Researcher: The target is a phage related protein from Bacillales: MFIIQNIETEFYLKHNGSESLEHPYIEVACPGDAEAFSSLKHAKYAVTWYCDMFKKWRIIDVYEGKSYVKNKIFEFVLEEAM

The starting antibody Fv, numbered sequentially along each chain, is: VH: EVQLQQSGAELVRAGSSVKMSCKASGYTYTYAIYNWVKQRPGQGLEWIGYIFTSNGNTKYNEKFKGKTTLTVDKSSSTAYMQLRSLTSEDSAVYFCARWELWTPEVLRDYWGQGTTLTVSS VL: DIQMTQTTSSLSASLGDRVTISCRASQDIDFFLNWYQQKPDGTVSLLIYYDDDLESGVPSRFSGSGSGTDYSLTISNLEQEDIATYFCQQQNPEVITFGGGTKLEIK

In silico complex, binder last:
């Protein structure tokens, strides 16, 4: 199970549930309200095409405790605490 | 059902400009990307660029920067592509494609019928 | 740029056959790969997105697979309506590229 977080605000993506809105996803404060993505593949697609490209986003694997971010060449890599 | 209607065939002189349209109808989802694609006779598909409907942000294939301007008019549900400084190399069919971005699990992709451009010397 | 190579430019097969069309990327594209069909009348439509997700209304005899740099489209039980040219496309949002296409003809 994967969720998506705005790195700066620490808010999470949630589907807005309305068919006629210009933005199918909104940001919510509570991780329990976040949209769950069934695969890393679909979460990567959501970050790539649905999220504001001028903001930075993290994909969180909830069960494994791993996170993924885009690097400077726009590849998704494991986020390290370094 | 969503349909894309592209503007009619164009015959233009080299050195001039042309502006093509792509009008969408029958859609419910408003968050979308328009892609524009070139196909020369007997050849494959070549990506020109895309534009987001929500904010008008664009990305261009480097080959088409300076040649091409993409715009959208949300009030008329129409995307536009302008090509400038036309040469015979610009003679092609040009497609628009509307990619509706609702969820990663439900993608909707629609293509127009293409606009044929013929550039005469 | 990311180059997409379809080494087979044309392919002939019989009705009912199973065919596989290959596509290779010049670098890892992480499943950001679509397959498109262009009918002889010029009509283009999406078949497969994200390597293996079927677009709505596409028959289940179409399937995609692959990883990294190597991807394929498989068509089982070929039908007359499958006469078309098939293009792969990678979708890095900074640069989108198509393969050269594979023309499929029915014997």
């Amino acid at each position: 199970m994967f969720i998506i977080q705005n790195i700066e605000t620490e808010f999470y993506l949630k589907h807005n549930g309305s068919e006629s809105l210009e933005h199918p996803y909104i940001e919510v404060a509570c991780p329990g309200d976040a949209e769950a993505f069934s695969s890393l593949k679909h979460a990567k697609y959501a970050v790539t095409w649905y999220c504001d490209m001028f903001k930075k986003w993290r994909i969180i694997d909830v069960y494994e405790g791993k996170s993924y971010v885009k690097n400077k060449i726009f590849e998704f890599v494991l986020e390290e605490a370094m | 059902e969503v349909q894309l209607q592209q503007s009619g065939a164009e015959l233009v002189r080299a050195g001039s400009s042309v502006k093509m349209s792509c009008k969408a109808s029958g859609y419910t989802y408003t968050y979308a990307i328009y892609n524009w694609v070139k196909q020369r006779p007997g050849q494959g598909l070549e990506w020109i660029g895309y534009i987001f409907t929500s904010n008008g942000n664009t990305k261009y294939n480097e080959k088409f920067k300076g040649k091409t301007t993409l715009t959208v008019d949300k009030s008329s549900s129409t995307a536009y592509m302008q090509l400038r400084s036309l040469t015979s190399e610009d003679s092609a069919v040009y497609f628009c494609a509307r990619w509706e971005l609702w969820t990663p699990e439900v993608l909707r992709d629609y293509w127009g019928q293409g606009t044929t451009l013929t550039v005469s010397s | 740029d990311i180059q997409m190579t379809q080494t087979t430019s044309s392919l002939s097969a019989s009705l009912g056959d199973r065919v596989t069309i290959s596509c290779r990327a010049s670098q890892d594209i992480d499943f950001f790969l679509n397959w498109y069909q262009q009918k002889p009348d010029g009509t283009v439509s999406l078949l497969i997105y994200y390597d293996d997700d079927l677009e709505s209304g596409v028959p289940s005899r179409f399937s995609g697979s692959g990883s990294g740099t190597d991807y394929s489209l498989t068509i089982s039980n070929l039908e007359q309506e499958d006469i078309a040219t098939y293009f792969c496309q990678q979708q890095n949002p900074e640069v989108i590229t198509f393969g050269g296409g594979t023309k499929l003809e029915i014997k």

Modeller: All structures and binding effects here are computed, and only experiments could confirm them.

Researcher: Take VH Y29W+N57K. Tyr29 in CDR-H1 rests on target Glu19, while Asn57 in CDR-H2 grazes target Phe54.

Modeller: Computed binding holds steady, so the starting design remains the incumbent. VH Trp29 keeps the contact and VH Lys57 lies against target Phe54, to no evident advantage.

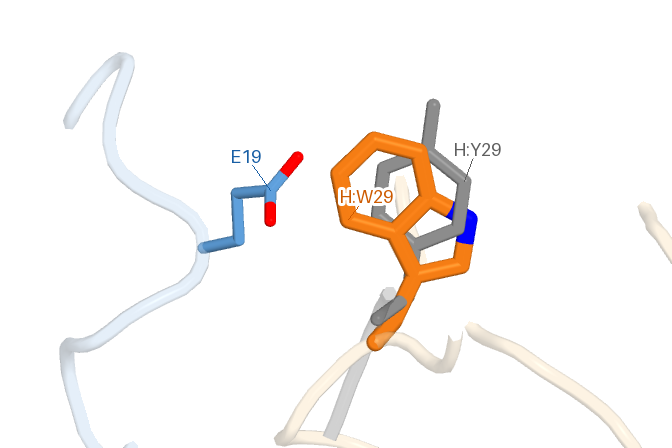
VH Y29W beside target Glu19, with the old side chain gray, the new one orange and the target blue. Only one of the repeated predictions is pictured each time, with dashes for its possible hydrogen bonds; a bond that most other predictions lack is treated as absent in the text.

Researcher: What about VH T30Y? Thr30 hydrogen-bonds to the backbone of target Leu21.

Modeller: No real change in affinity is expected, and the incumbent stays. The ring packs against target Leu21 and Glu22, perhaps just compensating for the lost hydrogen bond.

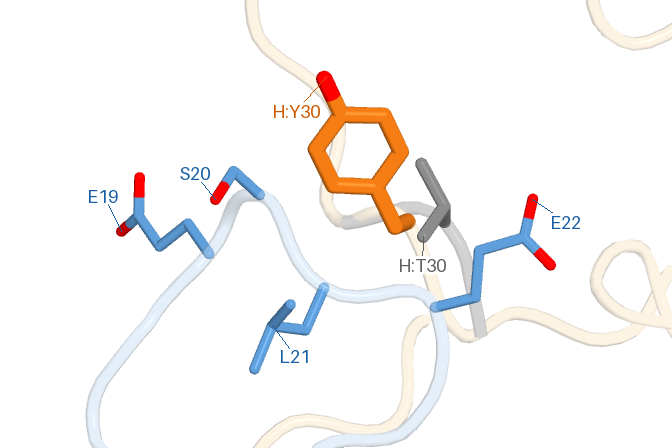
VH T30Y with target Glu19, Ser20, Leu21 and Glu22.

Researcher: In CDR-H3, VH Trp102 touches target His15, Ser18 and Glu19, and its backbone bonds to His15. What does W102Y do?

Modeller: It leaves computed binding level and is set aside. Tyrosine retains only the target His15 contacts, suggesting the others matter little.

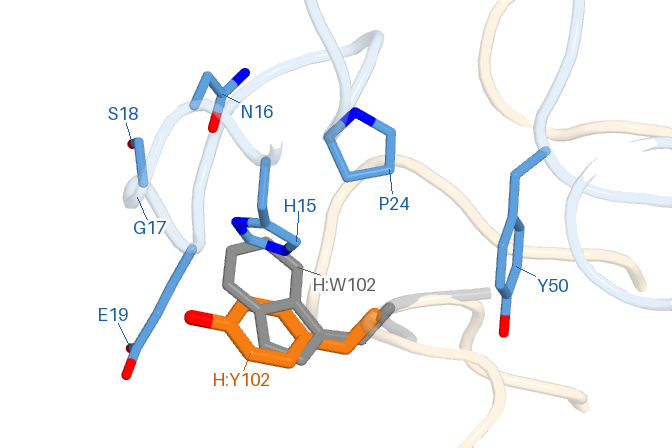
VH W102Y with target His15, Ser18 and Glu19.

Researcher: And VH Y50S? This CDR-H2 tyrosine lies against target Trp49.

Modeller: Computed binding goes down sharply, so the swap is dropped. No reliable pose emerges, which leaves the cause uncertain, but serine probably cannot replace a large ring against tryptophan.

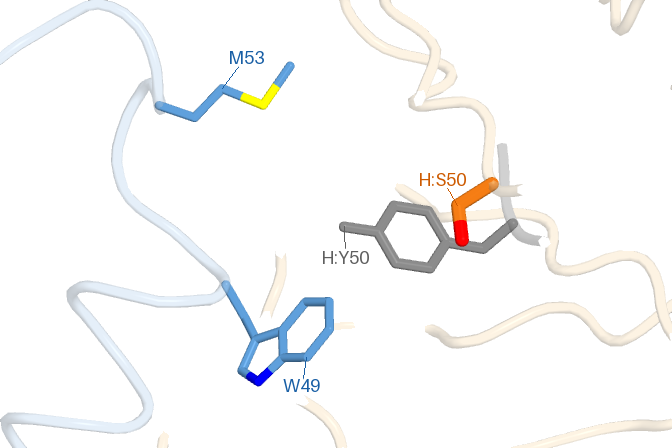
VH Y50S with target Trp49 and Met53.

Researcher: VH Tyr31 touches target Glu22, Pro24 and Tyr50 and bonds to the Trp49 backbone. How does Y31H fare?

Modeller: Predicted affinity hardly moves, and the incumbent stands. Histidine keeps target Pro24 and bonds to the Glu22 backbone, though VH Lys74 loses its salt bridge to that glutamate. Another polar ring seems acceptable here.

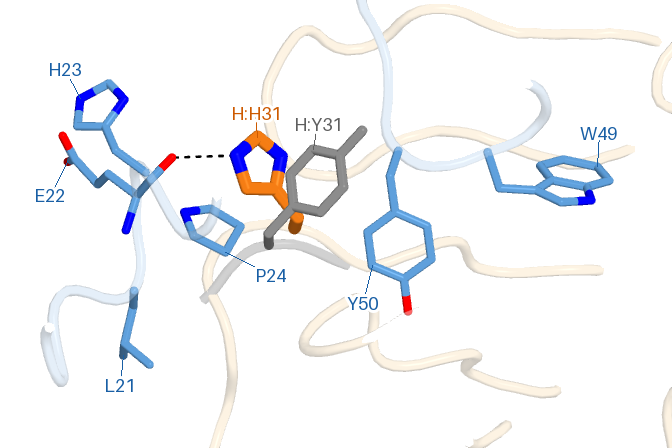
VH Y31H with target Glu22, Pro24, Trp49 and Tyr50.

Researcher: Consider VH P104Y + VL Y50Q. The proline contacts target Phe37, His42, Tyr45, Ala46 and Tyr50. The CDR-L2 tyrosine contacts target Lys41, His42 and Tyr45.

Modeller: Computed binding is about the same, and neither is kept. VH Tyr104 reaches target Leu13, His15, Glu35 and the Pro24 backbone, but both positions lose target His42. Gains and losses may cancel.

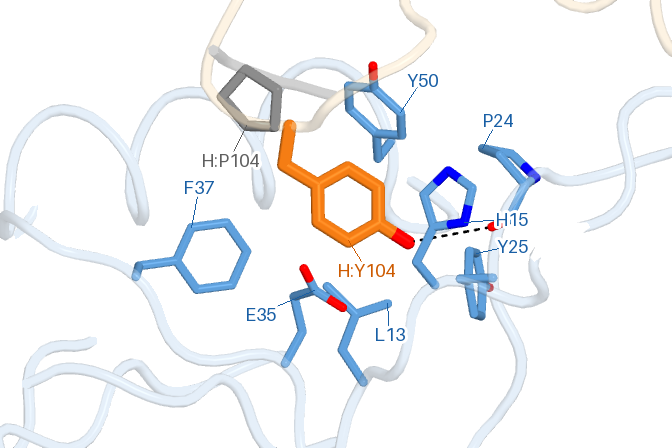
VH P104Y with target Leu13, His15, Pro24, Glu35, Phe37 and Tyr50.

Researcher: What of VH E105Y + VL Q91D? The glutamate leans on target His42, and the CDR-L3 glutamine brushes target Tyr45 and Trp49.

Modeller: The pair is expected to enhance affinity and becomes the incumbent. VH Tyr105 adds packing on target Phe37 and hydrogen bonds to Ser38, while VL Asp91 settles against target Trp49. A hydroxyl-bearing ring plausibly suits that mixed aromatic and polar patch, but either swap could be responsible.

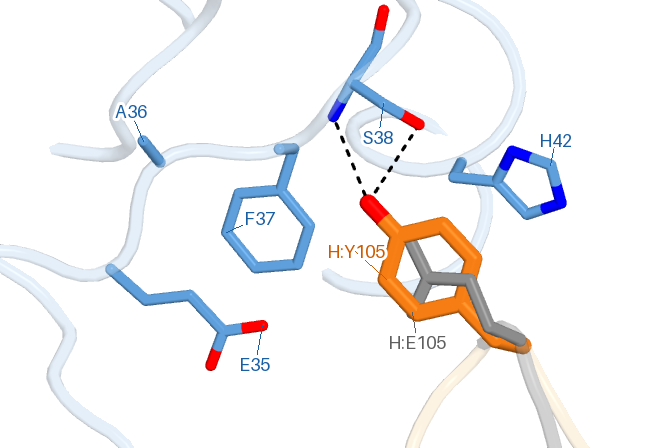
VH E105Y with target Phe37, Ser38 and His42.

Researcher: How about VH Y50H + VL F32L? The tyrosine sits on target Trp49, and the CDR-L1 phenylalanine spans target Lys44, Tyr45 and Thr48.

Modeller: A large drop in computed binding rules them out. VH His50 still meets target Trp49, but VL Leu32 holds only target Tyr45. Reduced coverage of that helix may contribute, though the two effects cannot be separated.

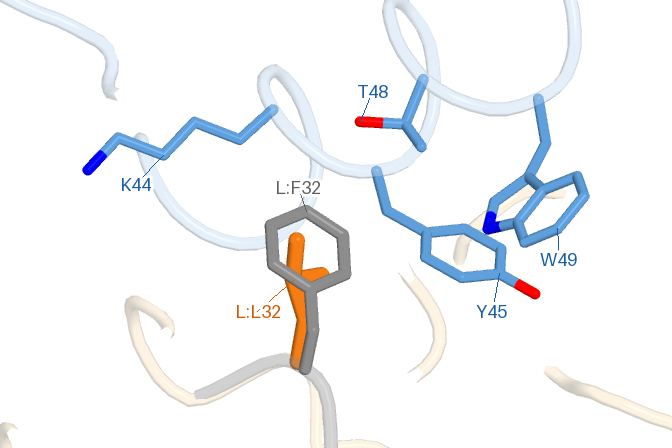
VL F32L with target Lys44, Tyr45, Thr48 and Trp49.

Researcher: VH Val106 only skims target Tyr50. What happens with V106T?

Modeller: Computed binding goes up, making this the incumbent. Threonine has no lasting target contact, so any effect is probably indirect. Elsewhere, VH Phe52 and Asn57 gain target Met53 and Phe54, while other contacts disappear. These shifts offer no clear explanation.

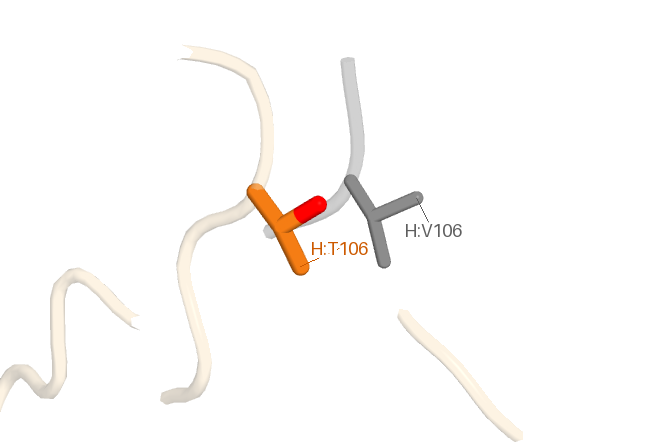
VH V106T, with no target residue close enough to draw.

Researcher: Take VL D52K+E94F. Asp52 forms a salt bridge with target Lys41, and Glu94 touches target Phe74.

Modeller: They are expected to reduce affinity greatly and are discarded. The pose is too uncertain to read. Putting lysine opposite lysine could turn attraction into repulsion, but the new phenylalanine may also be at fault.

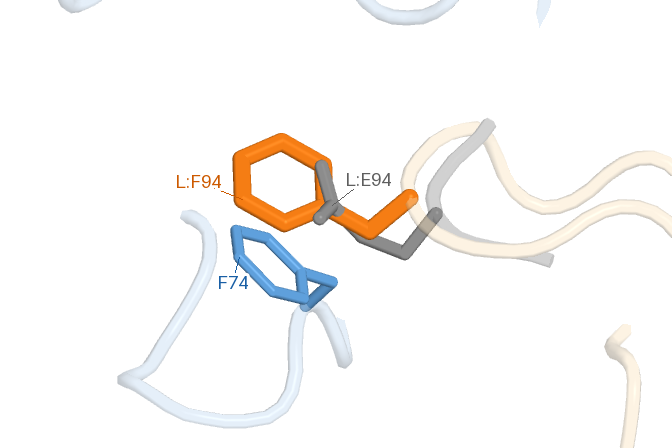
VL E94F with target Phe74.

Researcher: And VL F32V alone, replacing the ring that spans target Lys44, Tyr45 and Thr48?

Modeller: Computed binding falls steeply, so phenylalanine stays. Like leucine, valine reaches only target Tyr45, and VL Phe31 and Asp52 also lose target Lys41. Hydrophobicity alone seems insufficient without the ring's breadth.

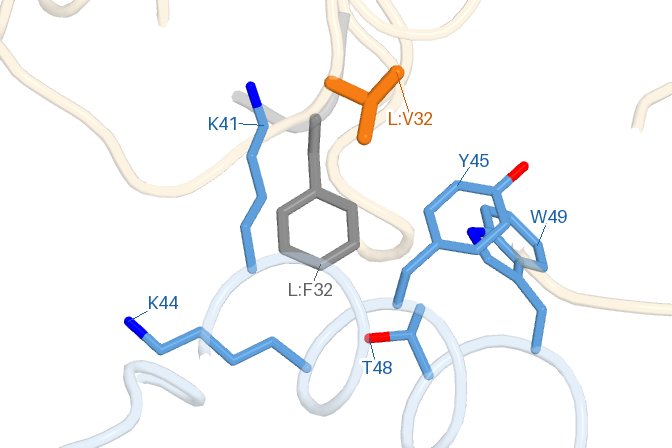
VL F32V with target Lys41, Lys44, Tyr45 and Thr48.

Researcher: What about VH T103S+L107V? Thr103 rests on target His15, and Leu107 just reaches target Tyr45.

Modeller: Computed binding goes down, and the incumbent holds. The serine's backbone bonds to target Tyr50 and the valine packs on target Tyr45, but CDR-H2 loses contacts with target Met53 and Phe54. Trimming CDR-H3 may shift the overall fit.

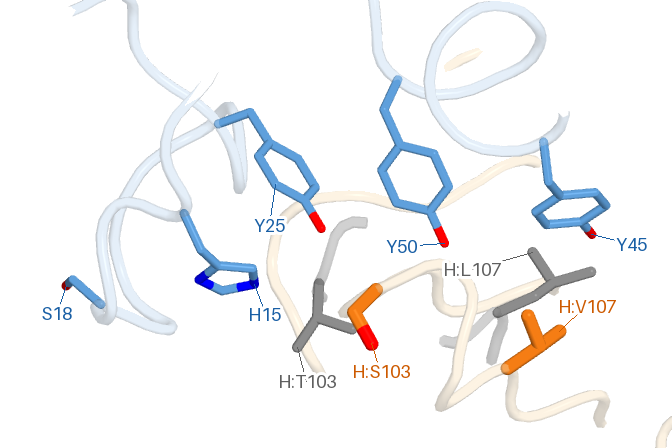
VH T103S+L107V with target His15, Tyr45 and Tyr50.

Researcher: In VL D51Q+I96L, the aspartate has a salt bridge to target Lys41 and the isoleucine touches target Trp49. What follows?

Modeller: This variant is expected to enhance affinity and takes over as incumbent. VL Gln51 hydrogen-bonds to and packs along target Lys41, while VL Leu96 stays on target Trp49. With VL Asp52 still supplying charge, a neutral partner may suffice, though leucine's shape could equally explain the gain.

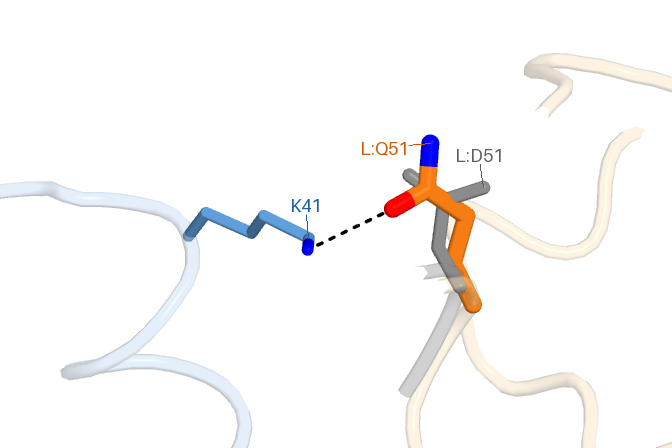
VL D51Q with target Lys41.

Researcher: What does VL L96F do to that leucine's contact with target Trp49?

Modeller: Computed binding is essentially unchanged, so leucine stays. Phenylalanine meets the same tryptophan, and its extra bulk apparently adds nothing.

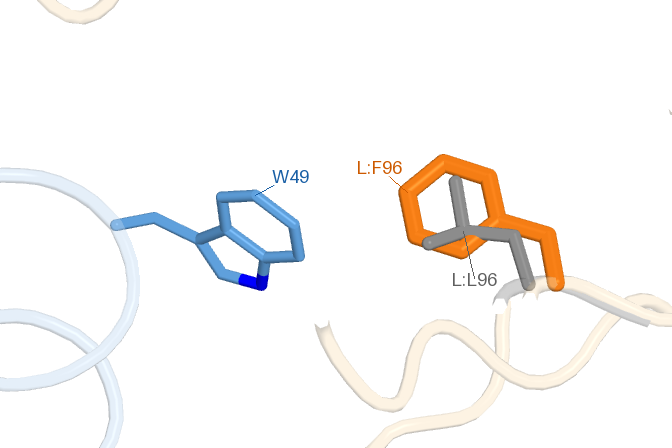
VL L96F with target Trp49.

Researcher: Consider VH Y31F+L107F. Tyr31 now rests on target Pro24, and Leu107 grazes target Tyr45.

Modeller: The pair is expected to reduce affinity substantially and is rejected. VH Phe31 touches target Glu22 and Pro24, and VH Phe107 gains nothing, while VH Leu101 loses target Tyr45. Lost polarity at 31 or crowding at 107 could be the cause.

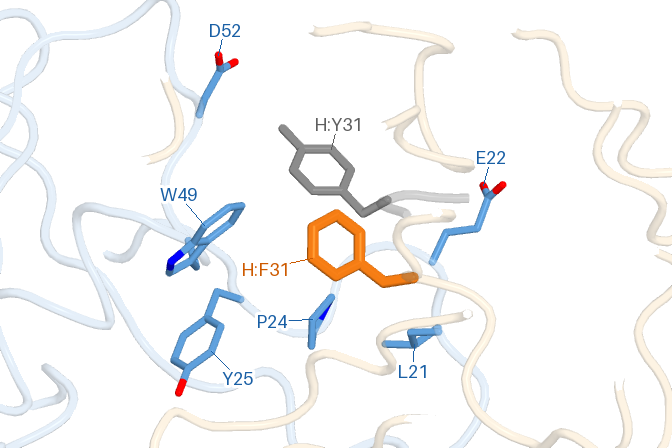
VH Y31F with target Glu22, Pro24 and Trp49.

Researcher: And VH S54Y + VL E55Q? Neither original residue has a persistent target contact.

Modeller: Predicted affinity stays about level, so neither carries forward. VH Tyr54 finds target His23 and VL Gln55 stays clear of the target. That added contact seems to count for little.

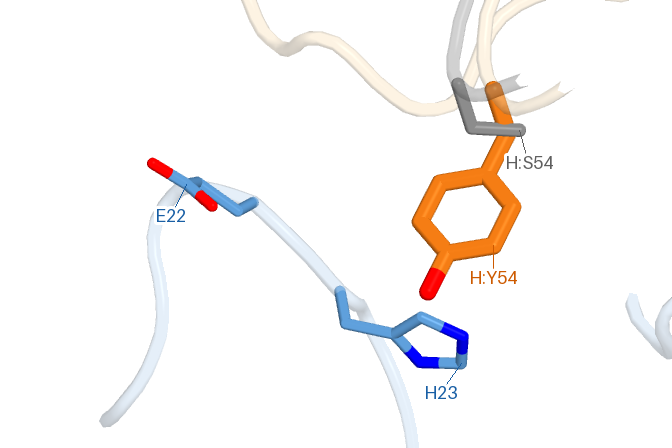
VH S54Y with target Glu22 and His23.

Researcher: VH Leu101 contacts target Tyr45, Trp49 and Tyr50. What about L101F?

Modeller: There is no appreciable shift in computed binding, and the incumbent remains. Phenylalanine touches the same aromatic residues, so either hydrophobic side chain seems to fit.

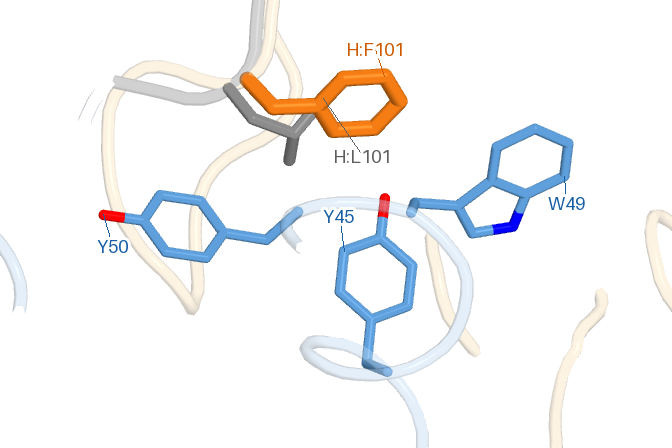
VH L101F with target Tyr45, Trp49 and Tyr50.

Researcher: Which design is best overall?

Modeller: The one carrying VH E105Y+V106T and VL D51Q+Q91D+I96L. Its predicted binding is far better than the starting design's, and its interface is modelled with confidence: VH: EVQLQQSGAELVRAGSSVKMSCKASGYTYTYAIYNWVKQRPGQGLEWIGYIFTSNGNTKYNEKFKGKTTLTVDKSSSTAYMQLRSLTSEDSAVYFCARWELWTPYTLRDYWGQGTTLTVSS VL: DIQMTQTTSSLSASLGDRVTISCRASQDIDFFLNWYQQKPDGTVSLLIYYQDDLESGVPSRFSGSGSGTDYSLTISNLEQEDIATYFCQQDNPEVLTFGGGTKLEIK

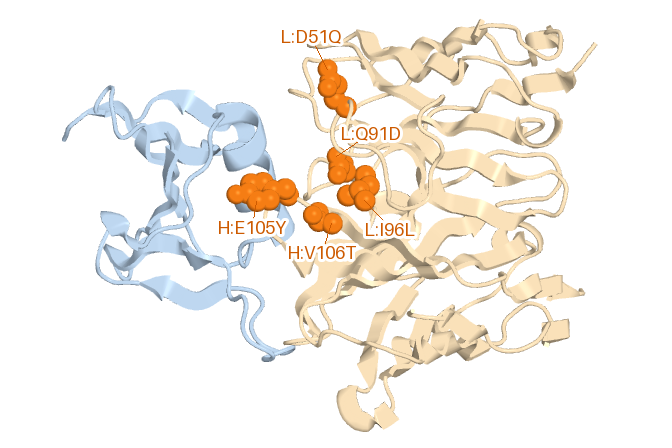
The whole final complex, with the target pale blue, the binder pale orange and changed side chains as orange spheres.

Researcher: What does this target want from a binder?

Modeller: The predictions favor broad coverage of the target helix running through Lys41 to Tyr50. Target Trp49 is the hub, met by VH Ile33, Tyr50, Trp99 and Leu101 and by VL Asp91, Pro93 and Leu96. Large rings are favored at VH 50 and VL 32, whereas leucine or phenylalanine serves at VH 101 and VL 96.

Target Lys41 and Lys44 suit acidic or polar partners, here VL Asp30, Gln51 and Asp52. In CDR-H3, the predictions favor threonine at VH 106 and, as part of a pair, tyrosine at VH 105 against target Phe37.

They argue against shrinking VH Tyr50 or VL Phe32. From paired swaps only, they also caution against positive charge facing target Lys41 and against resizing VH Leu107. Extra bulk at VH 30 or 54 brings no predicted benefit.